The target was the insertion element IS402-like domain-containing protein from Bacilli.

Target sequence: MQHFSHHYQSDISRQQFDLIRQDLEASRKRTHPKHIDPYDIFCAMLYVLKNGCTWRDLPADYPKWSTVYYYWMSWSKAPTPDKPALLTQVLKKLSLIDD

Starting antibody Fv, with the heavy chain (HC) and light chain (LC) each numbered sequentially: VH: EVQLVQSGAEVKKPGSSVKVSCKASGYTDDYYAIHWVRQAPGQGLEWIGEIIVDNGTTNYNQKFKDRATLTVDKSTSTAYMELSSLRSEDTAVYYCARVDLDNEESDAFDIWGQGTLVTVSS VL: DIQMTQSPSSVSASVGDRVTITCKASQGIRNYLAWYQQKPGKSPKLLIYAASNLASGVPSRFSDSGSGTDFTLTISSLQPEDFATYFCQQDLRLPFTFGGGTKVEIK

In silico complex, binder last:
Amino acid sequence: MQHFSHHYQSDISRQQFDLIRQDLEASRKRTHPKHIDPYDIFCAMLYVLKNGCTWRDLPADYPKWSTVYYYWMSWSKAPTPDKPALLTQVLKKLSLIDD
Amino acid sequence: EVQLVQSGAEVKKPGSSVKVSCKASGYTDDYYAIHWVRQAPGQGLEWIGEIIVDNGTTNYNQKFKDRATLTVDKSTSTAYMELSSLRSEDTAVYYCARVDLDNEESDAFDIWGQGTLVTVSS
Amino acid sequence: DIQMTQSPSSVSASVGDRVTITCKASQGIRNYLAWYQQKPGKSPKLLIYAASNLASGVPSRFSDSGSGTDFTLTISSLQPEDFATYFCQQDLRLPFTFGGGTKVEIK
């Protein structure tokens, strides 16, 4: 498991992340296994969402931007038009968005 | 075996445009980016821009932003670079190169096309 | 933009010599550094990525040391097929930028 040293205001704690860890890990369908903790991926997404920056603007303390981008594509896809994307569901569960 | 095969050499007049193609073979998915890099005779390498094949997102070197256009046709696995308003200083070998977006450690160019010589002369 | 300064611009060496090429970034790039080999009339070939990883098929006589801003490519025992121009490149931030190149000539 690769280790990352990010420390930004947008990061959540590992304890907060553990509330939604199983939801994210249960939905994984990528064909190439990655040995990166979903916590570090999720924190990188929060950085992009909070700062409105491009994926290539991710600080180097996070996983490589394209890895984060591919997880984001997977988690942002609504399974049907009337069901929210997984990312939306977990952000609500953590009270990070109001919807 | 993964390969990038580029279109043939071109001779152009100042003020015209050129469109170079870069066909990918041996790929099974869309998880790569195509970058364009040029090399003037006897000179170093200069990055022009990138296109992310999955969704067509482009990023350009500011030097070329008003003259370069990168596109991709996913149905033929072919990327294109068009450079307009050509000048003699644009005479160079133009390369396409691949970045494997599954590589967690690097955006290095692991596969290069053979290069396309574009000569701009009156 | 991150500028990459490469030295020397050329070196003449004999087969079996140890050759070192340096590359300096104008700001910190951590380990986001690649090395390429280019033979006359050919496209560049990736040698090293992420400042330490040999690309597939690259002989172990090639190595990199350094991080941050100062990097060194070493060819531990120069072979006749190593006659080429070598480029460093940073891949941390767009635009990607290259060193000016080092031509290695076999004496």

All structures and binding outcomes were computed from models of the complex rather than measured.

## HC serine 106 to glycine

HC Ser106, in CDR-H3, had no assignable contacts, since the starting antibody could not be placed reliably on the target. Swapping it for glycine left computed binding about level. The placement remained uncertain, and the starting design stayed the incumbent.

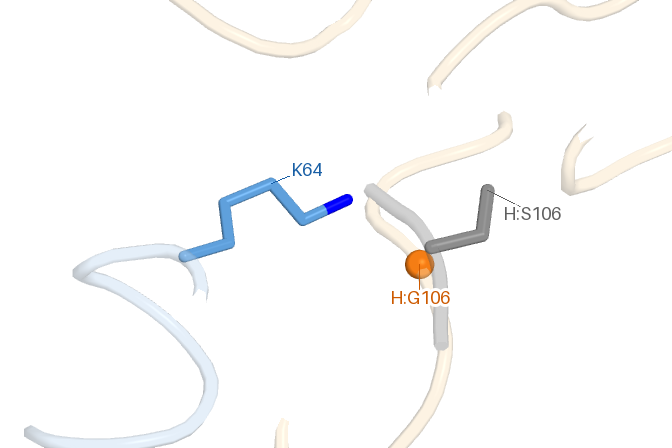
HC serine 106 to glycine near target Lys64, with the old binder overlaid on the new pose, the old side chain gray, the new one orange and the target blue. These views use one predicted model apiece and draw its polar contacts as dashes; the text counts only contacts that most of the models share.

## HC glutamate 104 to tryptophan

This candidate put a large aromatic ring in place of HC Glu104, whose partners were likewise unknown. The swap was predicted to impair binding and was dropped. Neither model was dependable enough to show why.

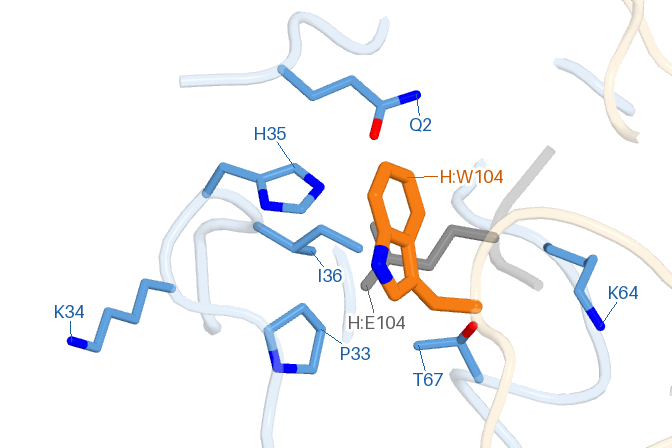
HC glutamate 104 to tryptophan, with target residues including Pro33, Lys34, His35 and Ile36.

## HC aspartate 107 to asparagine

HC Asp107, also without defined contacts in CDR-H3, became its neutral counterpart, asparagine. The modelled interaction got weaker, so aspartate stayed. The charge may have mattered, but there was still no trustworthy pose to support that inference.

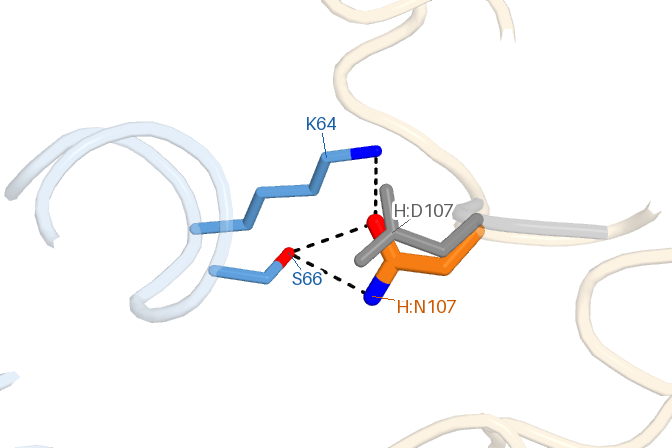
HC aspartate 107 to asparagine, overlaid near target Lys64 and Ser66.

## HC aspartate 102 to serine

Serine replaced HC Asp102, another CDR-H3 acid with no established partner. This candidate was predicted to bind far more tightly and became the incumbent.

The complex now had a defined pose, in which HC Ser102 hydrogen-bonded to target His32 and lay against target Tyr70. A neutral side chain probably suited this aromatic patch better than a carboxylate, which is costly to shield from water.

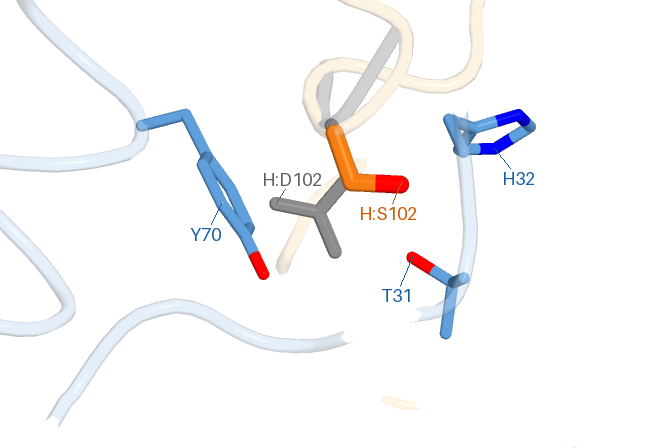
HC aspartate 102 to serine, overlaid near target Thr31, His32 and Tyr70.

## LC isoleucine 29 to valine

LC Ile29, in CDR-L1, made no consistent contact with the target and was shortened to valine. Predicted binding hardly moved, and the swap was not kept. Valine also stayed off the target, and a new contact between HC Leu101 and target Tyr70 brought no evident benefit.

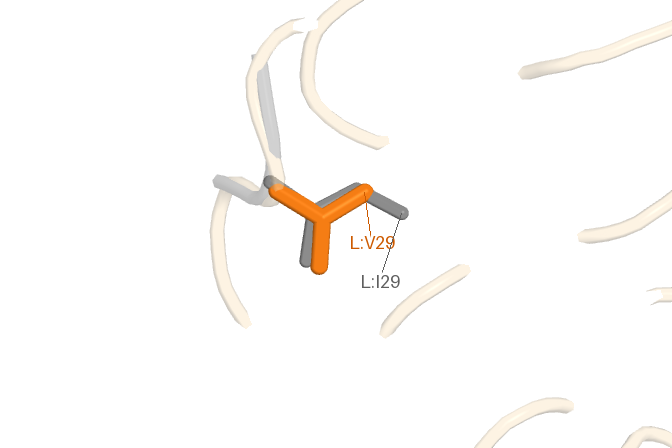
LC isoleucine 29 to valine in overlay, with no target residue near enough to draw.

## HC glutamate 104 to lysine

In the incumbent, HC Glu104 formed a salt bridge with target Arg28 and hydrogen bonds to target Tyr71 and the His35 backbone. It also rested against target Lys34, Ile36, Thr67 and Tyr71. With lysine there, computed binding went down sharply, and glutamate was retained.

The candidate lost its defined pose. Reversing the charge probably turned attraction to this basic patch into repulsion.

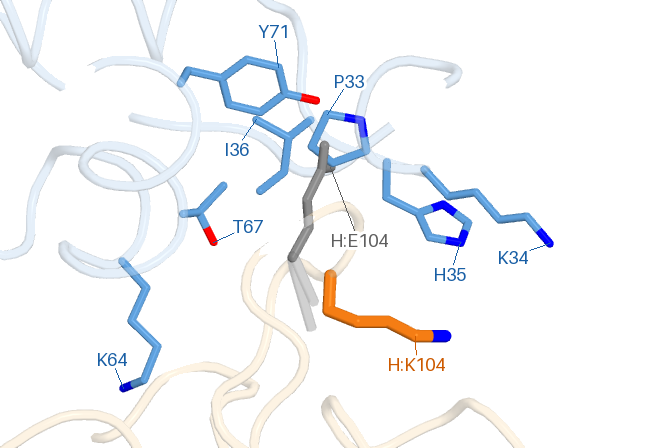
HC glutamate 104 to lysine, with target residues including Lys34, His35, Ile36 and Tyr71.

## HC aspartate 107 to threonine

Threonine replaced HC Asp107, which now made a salt bridge with target Lys64 and a hydrogen bond to target Ser66. The swap was predicted to weaken binding and was discarded.

Threonine touched target Lys64 but kept neither polar interaction. Among other adjustments, the HC Glu104 backbone gained a hydrogen bond to that lysine, apparently too little to make up for the lost charge pair.

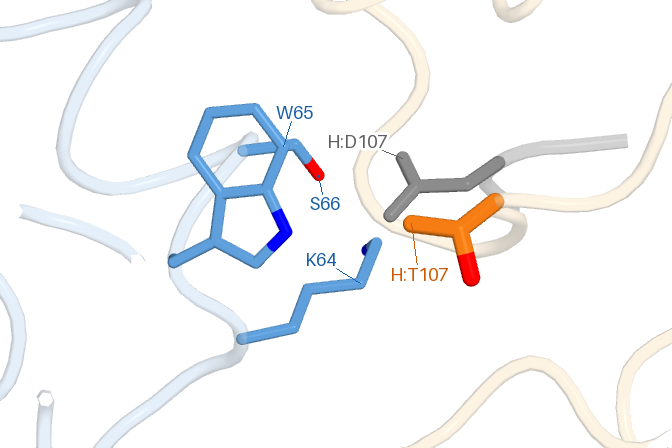
HC aspartate 107 to threonine beside target Lys64, Trp65 and Ser66.

## HC aspartate 107 to isoleucine

The same HC aspartate, partnered with target Lys64 and Ser66, was next swapped for isoleucine. The modelled interaction got much weaker, and the incumbent stood.

No reliable pose remained. Isoleucine offers neither charge nor side-chain hydrogen bonding, and together with the asparagine and threonine results, this suggested that the position needed its carboxylate.

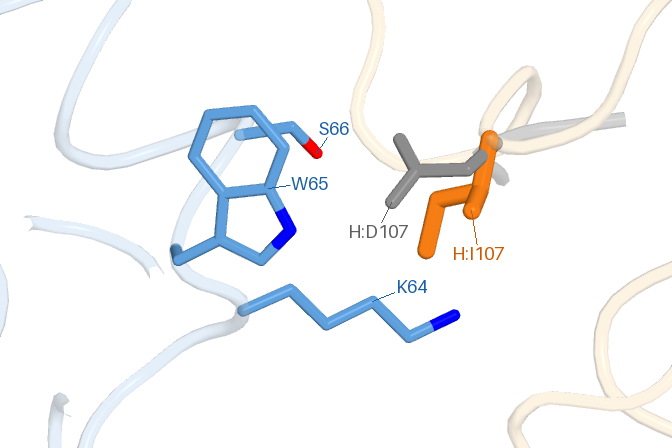
HC aspartate 107 to isoleucine beside target Lys64, Trp65 and Ser66.

## HC isoleucine 52 to histidine

HC Ile52, in CDR-H2, sat against target Trp65 and Tyr69. A candidate with histidine there was predicted to bind more weakly and was set aside.

Histidine only grazed target Tyr70, and the antibody shifted. HC Asp54 gained contacts with target Tyr70, but HC Glu50 lost its salt bridge to target Arg56, and HC Tyr31 left target Met73 and Lys77. The polar ring probably fitted the aromatic surface less well than isoleucine's branched hydrocarbon.

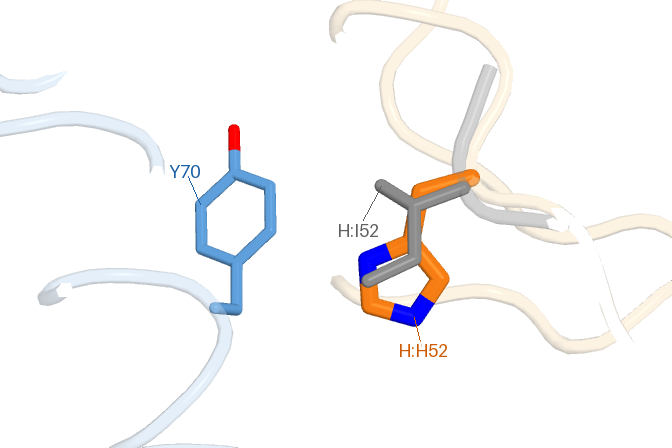
HC isoleucine 52 to histidine, overlaid near target Tyr70.

## HC aspartate 100 to glycine

HC Asp100, in CDR-H3, hydrogen-bonded to target His32 before its swap for glycine. Computed binding went down, so aspartate remained.

Glycine found no lasting partner, and the pose moved. HC Ser102 and Asn103 also lost contacts with target His32, although HC Leu101 and Glu105 gained packing elsewhere. Glycine's flexibility may have loosened the loop.

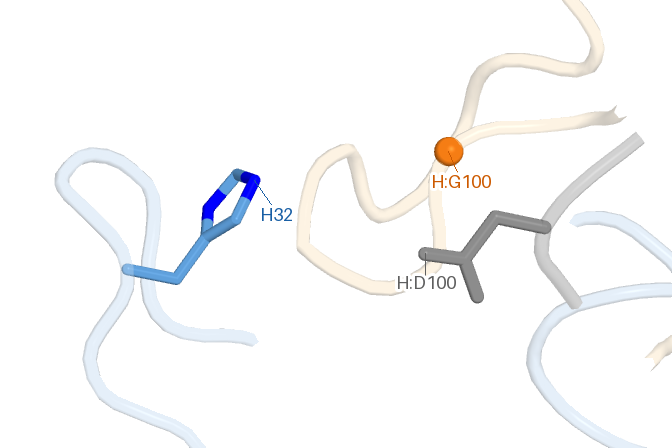
HC aspartate 100 to glycine beside target His32.

## HC aspartate 54 to isoleucine

Isoleucine replaced HC Asp54, a CDR-H2 residue that hydrogen-bonded to target Tyr69 and touched target Met73. The swap was predicted to improve binding greatly and joined HC Ser102 in the new incumbent.

Isoleucine gave up the hydrogen bond but stayed against target Met73, plausibly a better match for that nonpolar side chain. The pose also changed: HC Tyr31 met target Ser66 and Tyr69 and hydrogen-bonded to the Ser66 backbone. Meanwhile HC Ile52 left target Tyr69, and HC Asp100 lost its bond to target His32. The gain may therefore have reflected the new seating as well as the local chemistry.

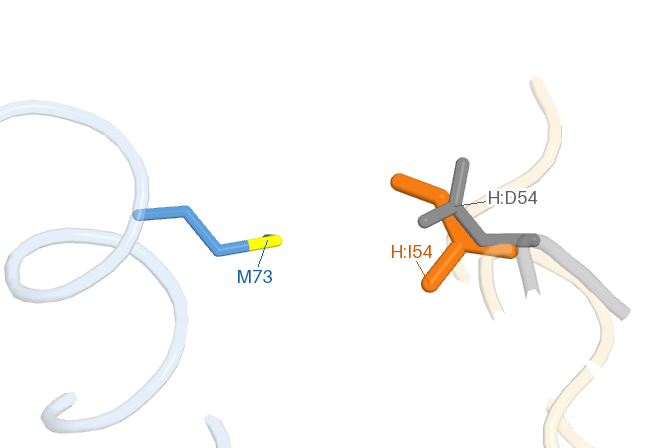
HC aspartate 54 to isoleucine, overlaid near target Met73.

## LC arginine 93 to lysine

LC Arg93, in CDR-L3, hydrogen-bonded to the backbone of target Arg56 and Leu58. With lysine in its place, the modelled interaction was about as strong, and the incumbent was kept. Lysine made no persistent target contact, suggesting that those bonds were dispensable while a long, positive side chain remained.

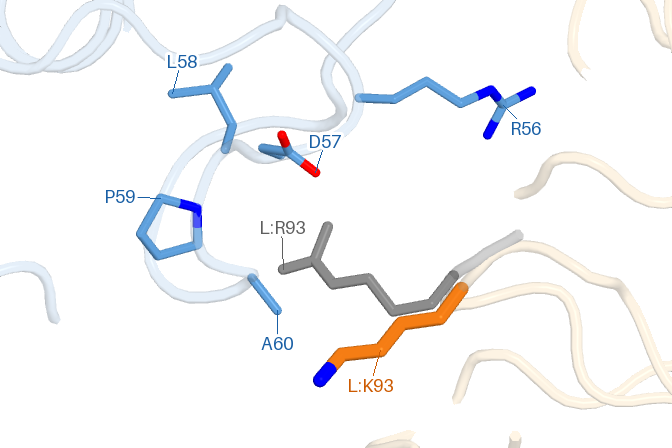
LC arginine 93 to lysine beside the target stretch from Arg56 to Ala60.

## LC tyrosine 32 to tryptophan

LC Tyr32, which only brushed target Lys64 from CDR-L1, was enlarged to tryptophan. Computed binding was essentially unchanged, and the swap was not adopted.

The larger ring lay against target Lys64, which gained a hydrogen bond to the HC Ser106 backbone but lost its packing with HC Asp107. These changes may have cancelled out.

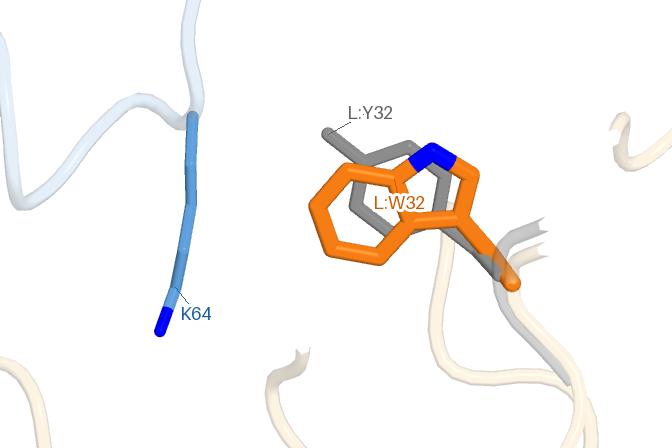
LC tyrosine 32 to tryptophan beside target Lys64.

## HC glutamate 105 to leucine

HC Glu105, in CDR-H3, had only glancing contact with target Gln2 and Lys64. Swapping it for leucine was predicted to strengthen binding, and this candidate became the incumbent.

Leucine touched the same residues just as lightly, so the contacts did not explain the gain. Removing a charge that lacked a firm partner was one possible cause.

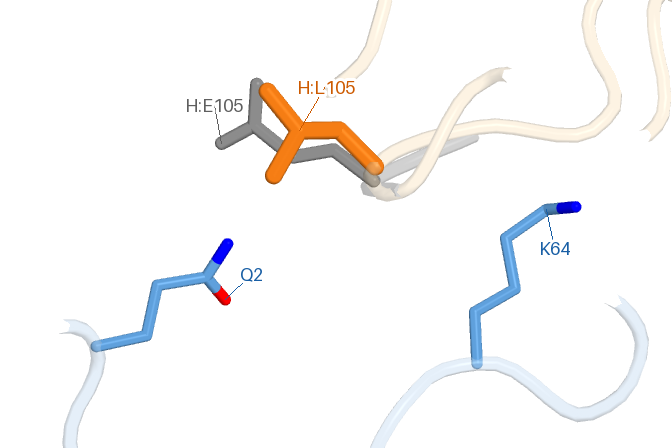
HC glutamate 105 to leucine near target Gln2 and Lys64.

## LC arginine 93 to glycine

Glycine replaced LC Arg93, still bonded to the backbone of target Arg56 and Leu58. The candidate was predicted to bind far more weakly and was rejected.

Glycine had no stable target contact, and in the shifted pose HC Tyr31 lost its hold on target Ser66 and Tyr69. Since lysine had been tolerated without arginine's hydrogen bonds, the likelier causes were lost charge, lost bulk or a more flexible loop.

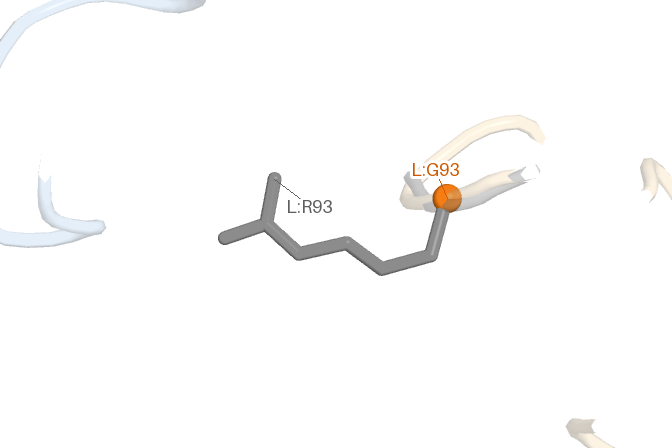
LC arginine 93 to glycine in overlay, with no target residue within drawing distance.

## HC isoleucine 52 to proline

HC Ile52, now resting on target Trp65 alone, was swapped for proline. Computed binding went down steeply, leaving the incumbent in place.

Proline scarcely reached target Tyr69. The antibody moved, and HC Tyr31 again left target Ser66 and Tyr69, though HC Glu104 regained its salt bridge to target Arg28. Like histidine, proline failed to preserve the contact with target Trp65, and its constrained backbone may also have distorted CDR-H2.

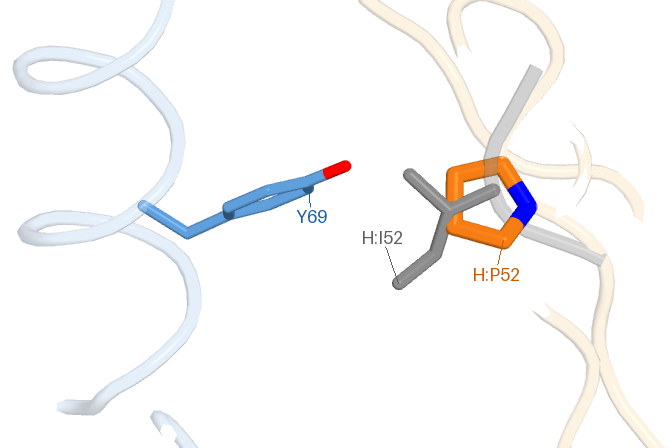
HC isoleucine 52 to proline, overlaid near target Tyr69.

## HC serine 102 to phenylalanine

HC Ser102 no longer held a regular target contact when it was swapped for phenylalanine. The candidate was predicted to bind about equally well, so serine stayed.

The ring settled against target Tyr70 without a clear benefit. That such different neutral residues fared alike suggested that the earlier gain here came mainly from removing aspartate.

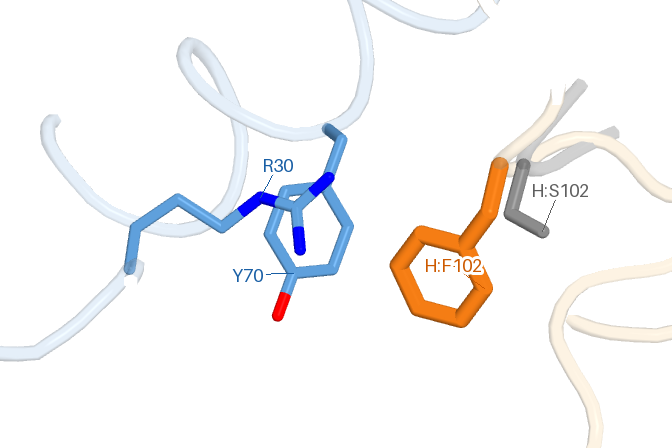
HC serine 102 to phenylalanine near target Arg30 and Tyr70.

## What the target wanted

The best design carried three HC swaps: aspartate 102 to serine, aspartate 54 to isoleucine and glutamate 105 to leucine. It had a confidently modelled interface and was predicted to bind far more tightly than the starting antibody.

Final sequence: VH: EVQLVQSGAEVKKPGSSVKVSCKASGYTDDYYAIHWVRQAPGQGLEWIGEIIVINGTTNYNQKFKDRATLTVDKSTSTAYMELSSLRSEDTAVYYCARVDLSNELSDAFDIWGQGTLVTVSS VL: DIQMTQSPSSVSASVGDRVTITCKASQGIRNYLAWYQQKPGKSPKLLIYAASNLASGVPSRFSDSGSGTDFTLTISSLQPEDFATYFCQQDLRLPFTFGGGTKVEIK

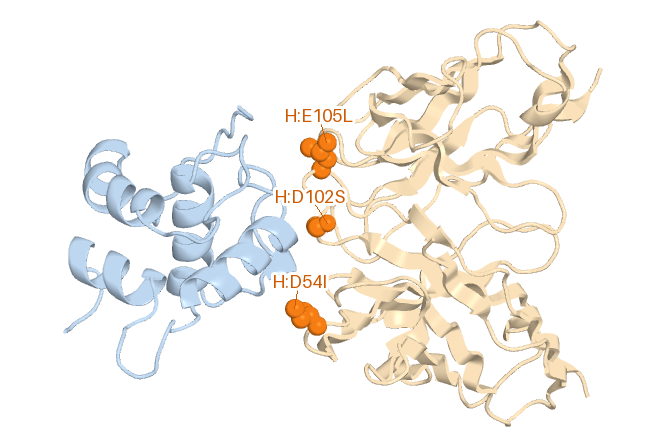
The whole final complex, with the target pale blue, the binder pale orange and the side chains that differ from the start as orange spheres.

The predictions favored nonpolar and aromatic side chains against the target's helical face from Trp65 to Met73. HC Ile52 and Leu101 covered target Trp65, HC Ile54 met target Met73, and HC Tyr31 spanned target Ser66, Tyr69, Tyr70 and Met73. Hydrogen bonds accompanied this packing, including HC Asn55 to target Tyr69 and the CDR-H3 backbone to target Lys64 and Ser66.

They also favored well-paired charges, most clearly HC Asp107, which ended up bridging target Arg56 and Lys64. HC Glu50 paired with target Arg56 and LC Arg30 with target Asp61, though neither was varied. Elsewhere, the models preferred neutral residues to acids at HC 54, 102 and 105, and a long, basic residue to glycine at LC 93.

The predictions argued against replacing HC Asp107, putting histidine or proline at HC 52, or removing acids indiscriminately. HC Asp100 and Glu104 both outperformed their replacements, although those comparisons preceded the change of pose that came with HC Ile54.